User: How can a binder grip a site where exposed greasy side chains sit among glycine-rich loops and charged residues? The target is ADP-ribose 1''-phosphate phosphatase, and the binder is a 74-residue minibinder.

Target: MSVIGRISLLRADITKLGDVEAIVNAANESLLGGGGVDGQIHKIAGPQLLEECRTLSGCKTGDAKLTKGYNLPAKYVIHTVGPRFTNSNREELLRSAYRRSLEVAHQNGIKSLAFPSISTGVFGYPIEQASVVAIKTVKDFLDAHKEIEKVTFVLFSEGDLSVYKDNLNAV

Starting binder: MDLADVTDEEIRKFNKEQEKEALRLVEETILKYIRKTMKSSSSKKKKRYEEYINRLYDARDRLSIYGIKYLYED

Folding the sequences together gives this model.
């Protein structure tokens, strides 16, 4: 299947997805929970997720780490940390967050995963610029790795979905 | 309501709601100062805003750790 044929866009609650093996969590460096999608993932997964996260000793910005999904429909969670508004190398760190998440998936035989929009909430990355980085990183990785069968971008709002649709066609 | 009827559970619930509200306000304040930074033409103001934003991120991290203990009590 073509690279584009393996990418889907969806407006949904990522914590309810059962058609992917892993969902990606937009985490902070502690991995001990937060607001937004991070809080919702921990709420649905249950306290065992937090206990596993405690054993990981955090995660650097731009990196990613794997846990079980526990009470989530998805089997796994890939926790990644995108850049803060104040980081000086935000584009490279955002690219790294997407790439490391995909590398973790690939290294663990995960063939399908869903991404939220990383760093575009309280971390303040403008959605238009962030979506270009996300889409290009995923396209490049899928082109190099046929084993990954499906990547879904899950957006919260119709406006965010529209930005991703426009950029998926253009990038 | 008689103060003797205010239970540990009612105090716990009040504290939980106050911590949720504090987290929300910190997040709103971060976004406000990001917008101020993006609109400012003064590099001196941008640097001050970024220092404040970083302190707010640190506060958010501390509040998030406290908030996790309440996730499973609802």
């Amino acid at each position: 299947m073509s690279v584009i044929g393996r990418i889907s866009l969806l407006r949904a609650d990522i914590t309810k997805l059962g058609d992917v093996e892993a969902i990606v969590n937009a985490a902070n460096e502690s991995l001990l929970g937060g607001g937004g999608v991070d809080g919702q993932i921990h709420k649905i997964a249950g306290p065992q997720l937090l206990e596993e996260c405690r054993t990981l000793s955090g995660c650097k910005t731009g990196d990613a780490k794997l846990t079980k999904g526990y009470n989530l429909p998805a089997k796994y969670v890939i926790h990644t940390v995108g850049p803060r508004f104040t980081n000086s190398n935000r584009e490279e760190l955002l690219r790294s967050a997407y790439r490391r998440s995909l590398e973790v998936a690939h290294q663990n035989g995960i063939k399908s995963l869903a991404f939220p929009s990383i760093s575009t909430g309280v971390f303040g990355y403008p959605i238009e610029q962030a979506s270009v980085v996300a889409i290009k990183t995923v396209k490049d990785f899928l082109d190099a790795h046929k084993e990954i069968e499906k990547v879904t971008f899950v957006l919260f709002s119709e406006g965010d979905l529209s930005v991703y649709k426009d950029n998926l066609n253009a990038v | 309501m008689d103060l003797a009827d205010v239970t540990d559970e009612e105090i716990r619930k009040f504290n939980k709601e106050q911590e949720k509200e504090a987290l929300r306000l910190v997040e709103e304040t971060i976004l406000k100062y990001i917008r101020k930074t993006m609109k400012s033409s003064s590099s001196k103001k941008k640097k001050r805003y970024e220092e404040y934003i970083n302190r707010l991120y640190d506060a958010r991290d501390r509040l998030s750790i406290y908030g996790i203990k309440y996730l499973y009590e609802d």

Expert: It has to cover nonpolar surface while keeping polar groups satisfied. All structures and binding changes here come from computer predictions, not measurements.

User: What about glutamate in place of the binder's Asp58, which salt-bridges target Arg84, with tyrosine in place of Ser64, which grazes target Gly33 to Gly35? Both are in helix 3.

Expert: Predicted binding is reduced, so the start remains the parent sequence. Tyr64 lies against target Gly34 and Gly35, while Glu58 has no lasting partner. Either mutation could be responsible.

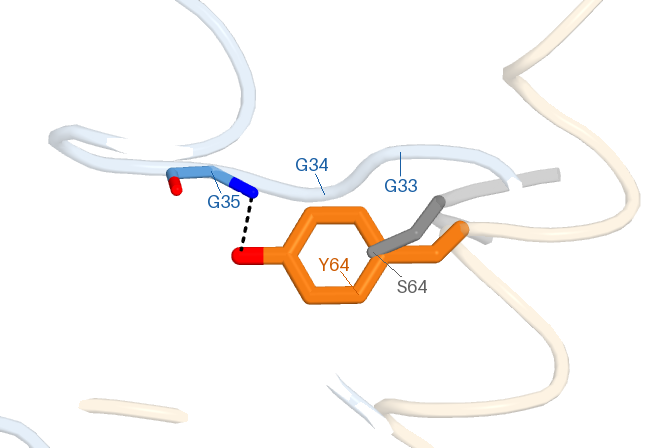
Tyrosine (orange) in place of Ser64 (gray), beside target Gly33 to Gly35 (blue). Throughout, dashed lines are the polar contacts of just the one model drawn; the text follows the consensus of the predictions, so the two can differ.

User: And tryptophan in place of Arg60, which rests on target Val122 from helix 3?

Expert: That is predicted to boost binding and joins the parent sequence. Trp60 covers target Val122 and Phe123, and this nonpolar packing probably outweighs losing binder Asp58's salt bridge.

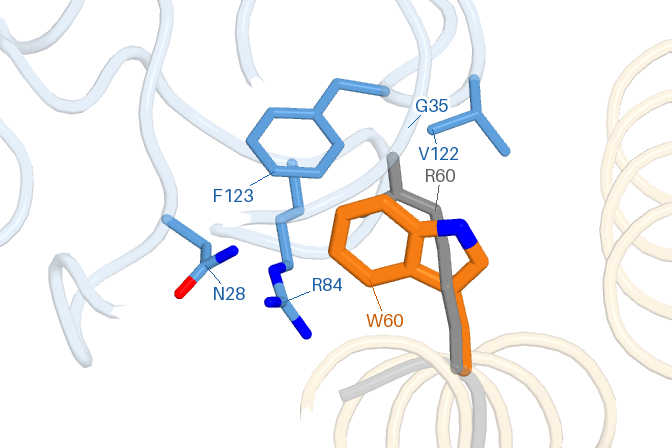
Tryptophan in place of Arg60, near target Val122 and Phe123.

User: Aspartate in place of Glu51, which has no lasting contact, with histidine in place of Ser64, beside the target's glycines?

Expert: Predicted binding is essentially unchanged, and neither is kept. His64 meets target Gly34 and hydrogen-bonds to Gly35's backbone without evident benefit.

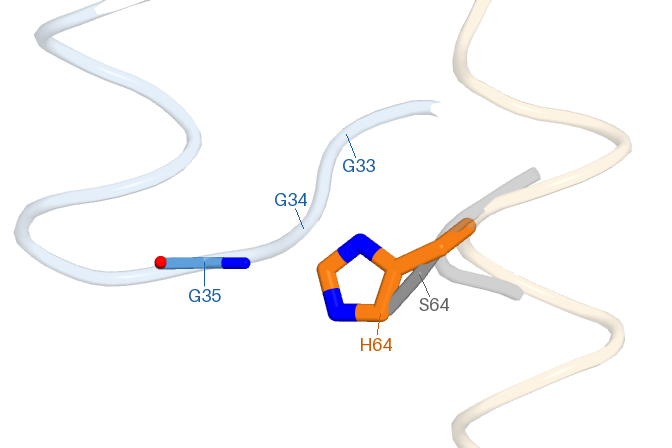
Histidine in place of Ser64, near target Gly33 to Gly35.

User: What if that histidine comes with lysine in place of Leu25, off the interface in helix 2?

Expert: Expected affinity holds level, so the parent sequence stands. His64 makes the same contacts, while binder Ile68 gains target Leu32 and binder Tyr72 loses target His42.

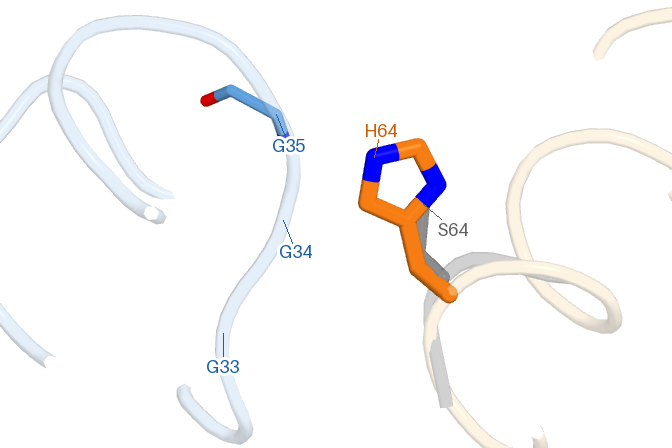
Histidine in place of Ser64, beside target Gly33 to Gly35.

User: Lysine in place of Ile30, which leans on target Val122 from helix 2?

Expert: A large predicted loss follows. Lys30 only brushes target Val122 and Phe123, and binder Trp60 loses target Phe123. A charge probably suits this greasy patch poorly.

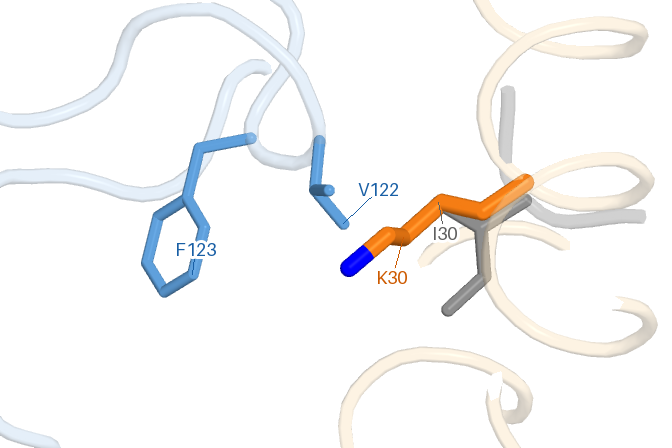
Lysine in place of Ile30, near target Val122 and Phe123.

User: How about histidine in place of Ser64 alone, at the edge of the target's glycine loop?

Expert: Predicted binding stays about level, and serine remains. His64 rests on target Gly34, perhaps offset by binder Tyr72 losing target His42. Its earlier companion mutations therefore look neutral too.

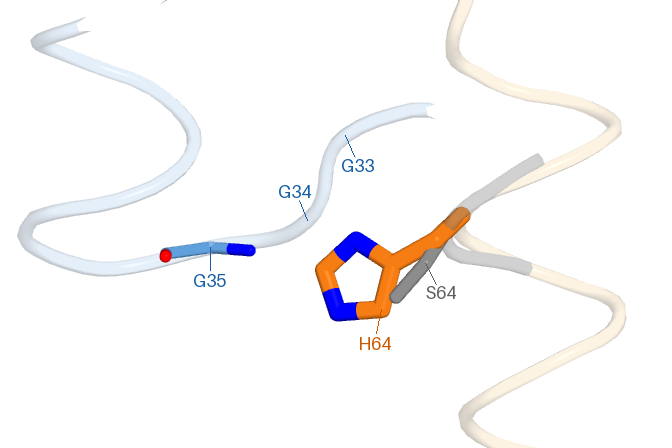
Histidine in place of Ser64, with target Gly33 to Gly35.

User: Aspartate in place of noncontacting Glu51, with arginine in place of Trp60, which covers target Val122 and Phe123?

Expert: This design is expected to reduce affinity, so tryptophan stays. Arg60 keeps target Val122 but misses Phe123, although binder Asp58's salt bridge returns. Since Asp51 appears neutral, the missing ring is the likely cause.

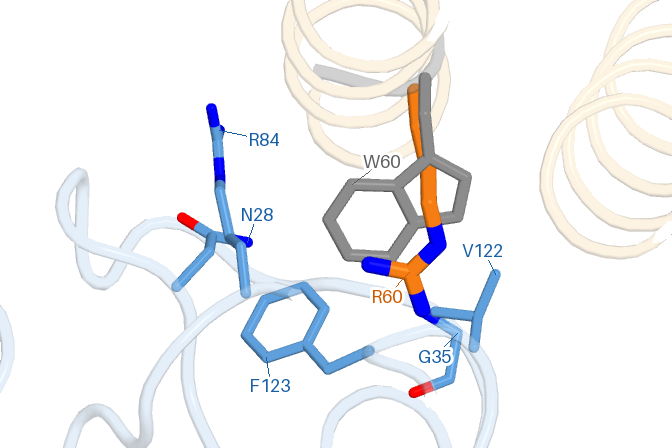
Arginine in place of Trp60, near target Val122 and Phe123.

User: Phenylalanine in place of Ile30 and tyrosine in place of Thr37, which touch target Val122 and Phe85 respectively?

Expert: Predicted binding is sharply reduced. The binder cannot be placed reliably, so its contacts are unknown. Either ring might crowd the interface.

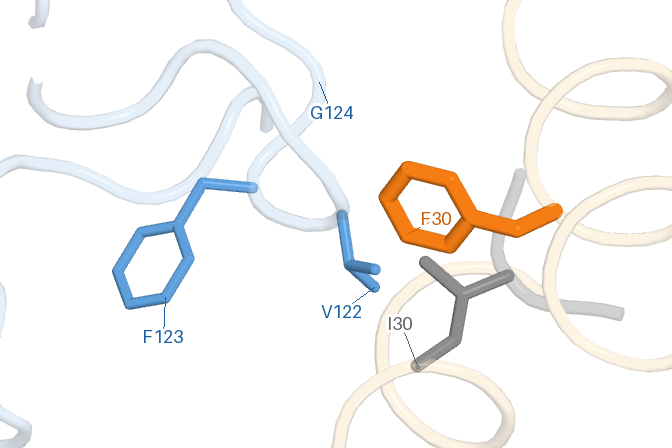
Phenylalanine in place of Ile30, with target Val122 to Gly124.

User: Glutamate in place of Ile53, which sits against target Phe85 and Thr86 from helix 3?

Expert: It is predicted to diminish binding greatly. No dependable arrangement emerges, plausibly because burying a carboxylate against an aromatic ring is costly.

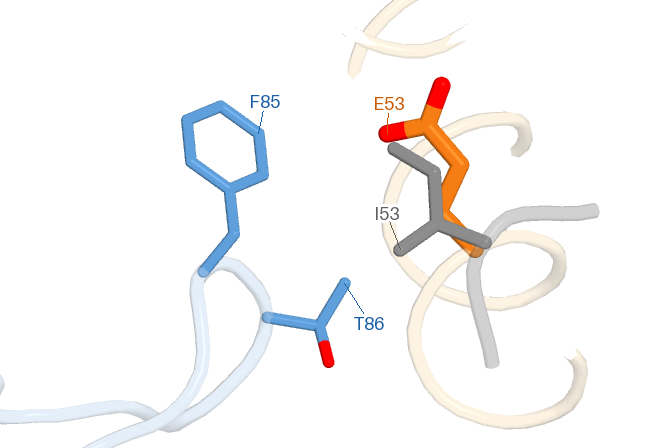
Glutamate in place of Ile53, overlaid on the parent's pose near target Phe85 and Thr86.

User: Isoleucine in place of Asn54, which hydrogen-bonds to target Thr86, with alanine in place of Asp61, which salt-bridges target Arg84?

Expert: The predicted loss is large. Ile54 merely skims target Arg84, and Ala61 target Gly34. Removing the polar links probably matters, though their shares cannot be separated.

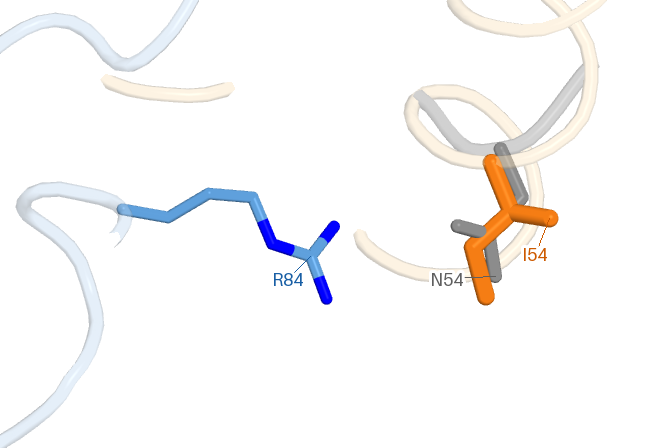
Isoleucine in place of Asn54 near target Arg84, with the parent overlaid on the new pose.

User: Arginine in place of Ile34, on helix 2 against target Phe85, with alanine in place of Ser64, by the target's glycines?

Expert: Expected affinity falls steeply, and the complex has no trustworthy geometry. Losing isoleucine's fit seems the likelier cause, but alanine's effect is not isolated.

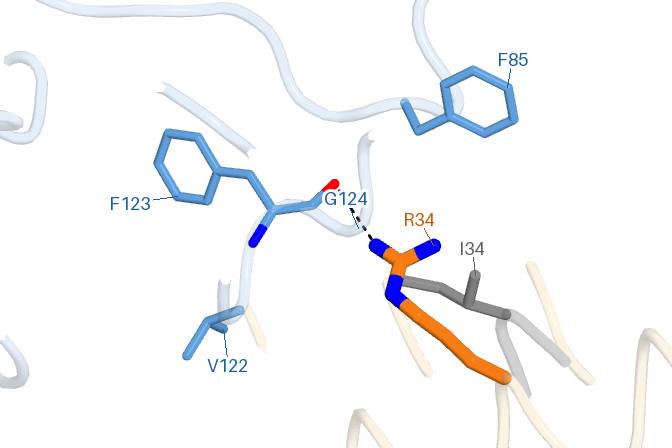
Arginine in place of Ile34, with target Phe85 and Val122 to Gly124.

User: Isoleucine in place of Glu19 in helix 2, with glutamate in place of Arg48 in helix 3? Neither original residue steadily touches the target.

Expert: Predicted binding is improved, and both enter the parent sequence. The new residues also lie off the interface, so contacts do not explain the gain, and neither can be credited alone.

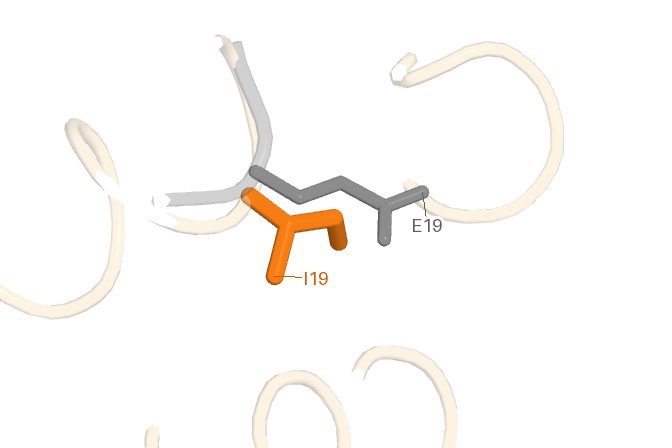
Isoleucine in place of Glu19, with no target residue nearby.

User: Tyrosine in place of both Glu27, which touches target Val122, and Asn54, which hydrogen-bonds to target Thr86?

Expert: The pair is predicted to diminish binding and is dropped. Tyr27 retains target Val122, but Tyr54 hardly reaches target Thr86, and binder Trp60 loses target Asn28 and Phe123. The missing hydrogen bond may contribute.

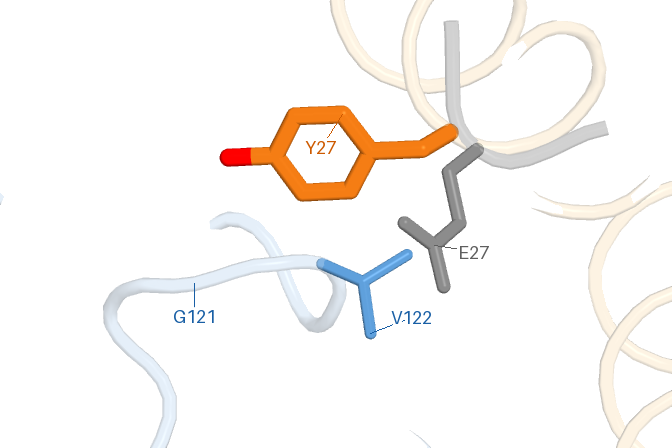
Tyrosine in place of Glu27, near target Gly121 and Val122.

User: Leucine in place of Ile34, the neighbor of target Phe85?

Expert: That is expected to reduce affinity severely. Leu34 touches target Phe85 and Gly124, but binder Thr37 and Ile53 lose their hold on that phenylalanine. Different branching apparently disturbs the surrounding cluster.

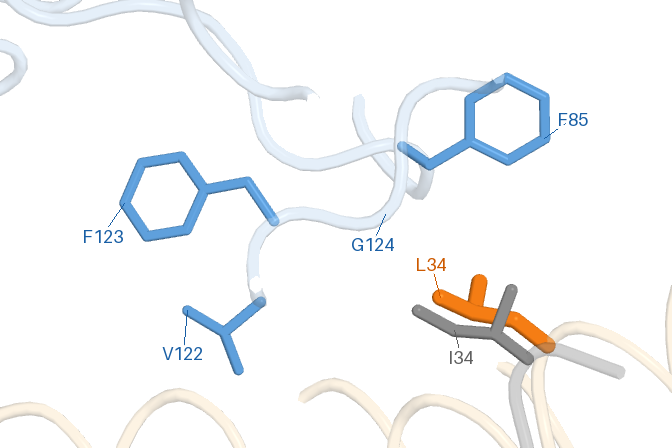
Leucine in place of Ile34, near target Phe85 and Gly124.

User: Isoleucine in place of Val6, in a noncontacting loop, with phenylalanine in place of Ser64, now resting on target Gly34?

Expert: There is no clear predicted change, and neither carries forward. Phe64 spreads over target Gly34 and Gly35, which perhaps offer a ring little to grip.

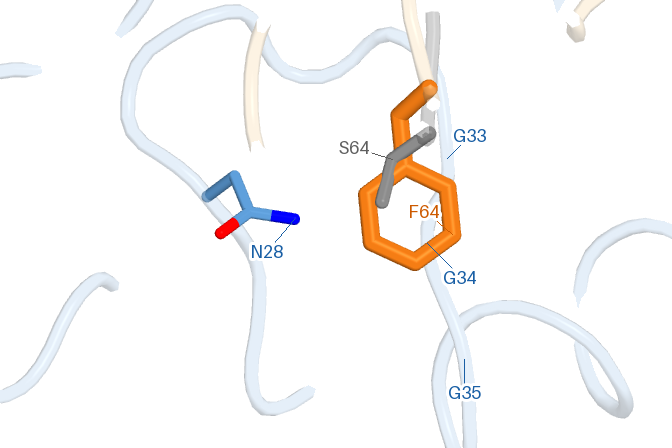
Phenylalanine in place of Ser64, near target Asn28 and Gly33 to Gly35.

User: Glutamine in place of Glu27, on target Val122, with phenylalanine in place of Tyr57? That tyrosine lies against target Arg84 and Phe123 and hydrogen-bonds to the backbone of Val122 and Phe123.

Expert: Predicted binding is about the same, so the parent sequence stays. Gln27 and Phe57 keep those packing partners without the hydrogen bonds, suggesting the ring matters more than its hydroxyl.

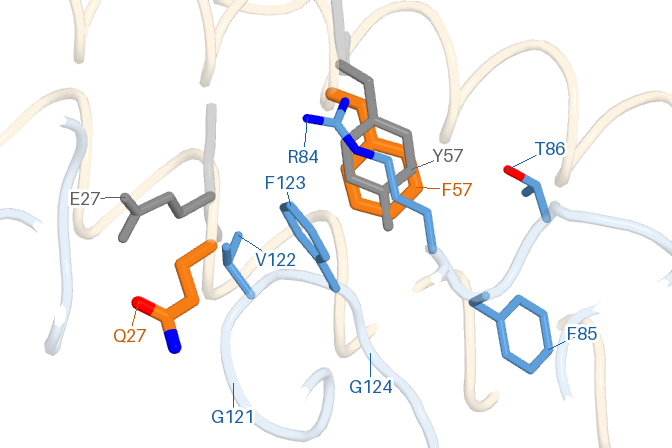
Phenylalanine in place of Tyr57 and glutamine in place of Glu27, near target Arg84, Val122 and Phe123.

User: Lysine in place of Ile34, against target Phe85?

Expert: It brings a large predicted loss. Lys34 hydrogen-bonds to target Gly124's backbone, but binder Thr37 and Met38 lose target Phe85. A polar link seemingly cannot replace isoleucine's fit.

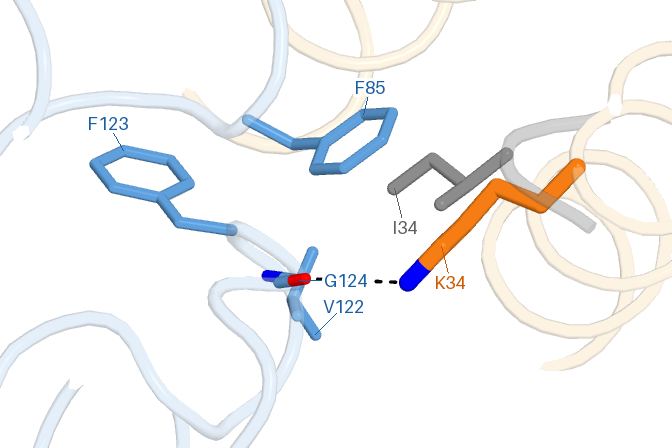
Lysine in place of Ile34, near target Phe85 and Gly124.

User: Phenylalanine in place of Tyr57, on target Arg84 and Phe123, with histidine in place of Ile65, which grazes target Ser30?

Expert: Expected affinity is roughly unchanged, and neither is adopted. Phe57 again keeps the ring's packing, which may suffice, while His65 finds no steady partner.

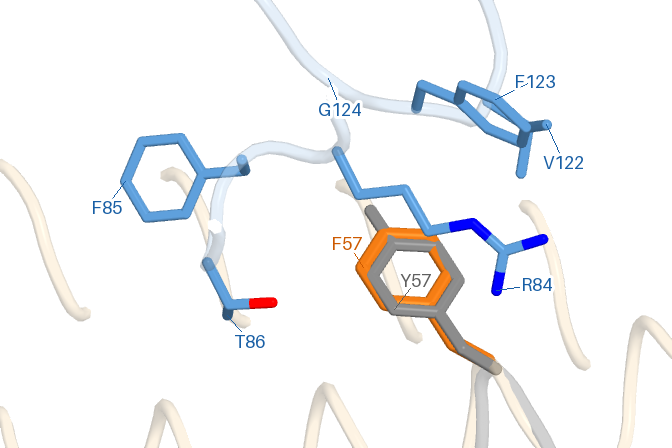
Phenylalanine in place of Tyr57, near target Arg84 and Phe123.

User: Which design comes out best overall?

Expert: The one with tryptophan in place of Arg60, isoleucine in place of Glu19 and glutamate in place of Arg48. Its predicted binding is greatly improved over the start, with a confidently modelled interface.

Final binder: MDLADVTDEEIRKFNKEQIKEALRLVEETILKYIRKTMKSSSSKKKKEYEEYINRLYDAWDRLSIYGIKYLYED

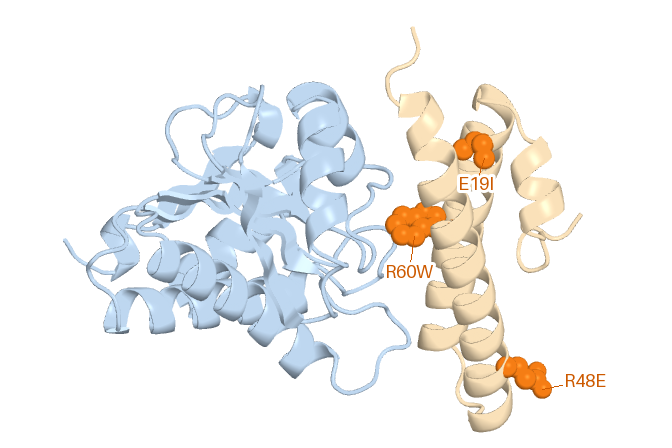
The final complex, with the target pale blue, the binder pale orange and the mutated side chains as orange spheres.

User: What does this target want from a binder?

Expert: The predictions favor closely fitted nonpolar side chains: binder Ile30 on target Val122, and binder Ile34 and Ile53, supported by Thr37 and Met38, around target Phe85. They favor aromatic rings against target Phe123, with tryptophan at binder position 60 and tyrosine or phenylalanine at 57. Binder Asn54 and Asp61 appear worth keeping as partners for target Thr86 and Arg84, though that evidence comes from paired mutations.

They disfavor charges at binder positions 30, 34 and 53, even leucine at 34, and bulky rings at 30 and 37 together. Enlarging binder Ser64 adds contact with the target's glycine loop but brings no predicted gain.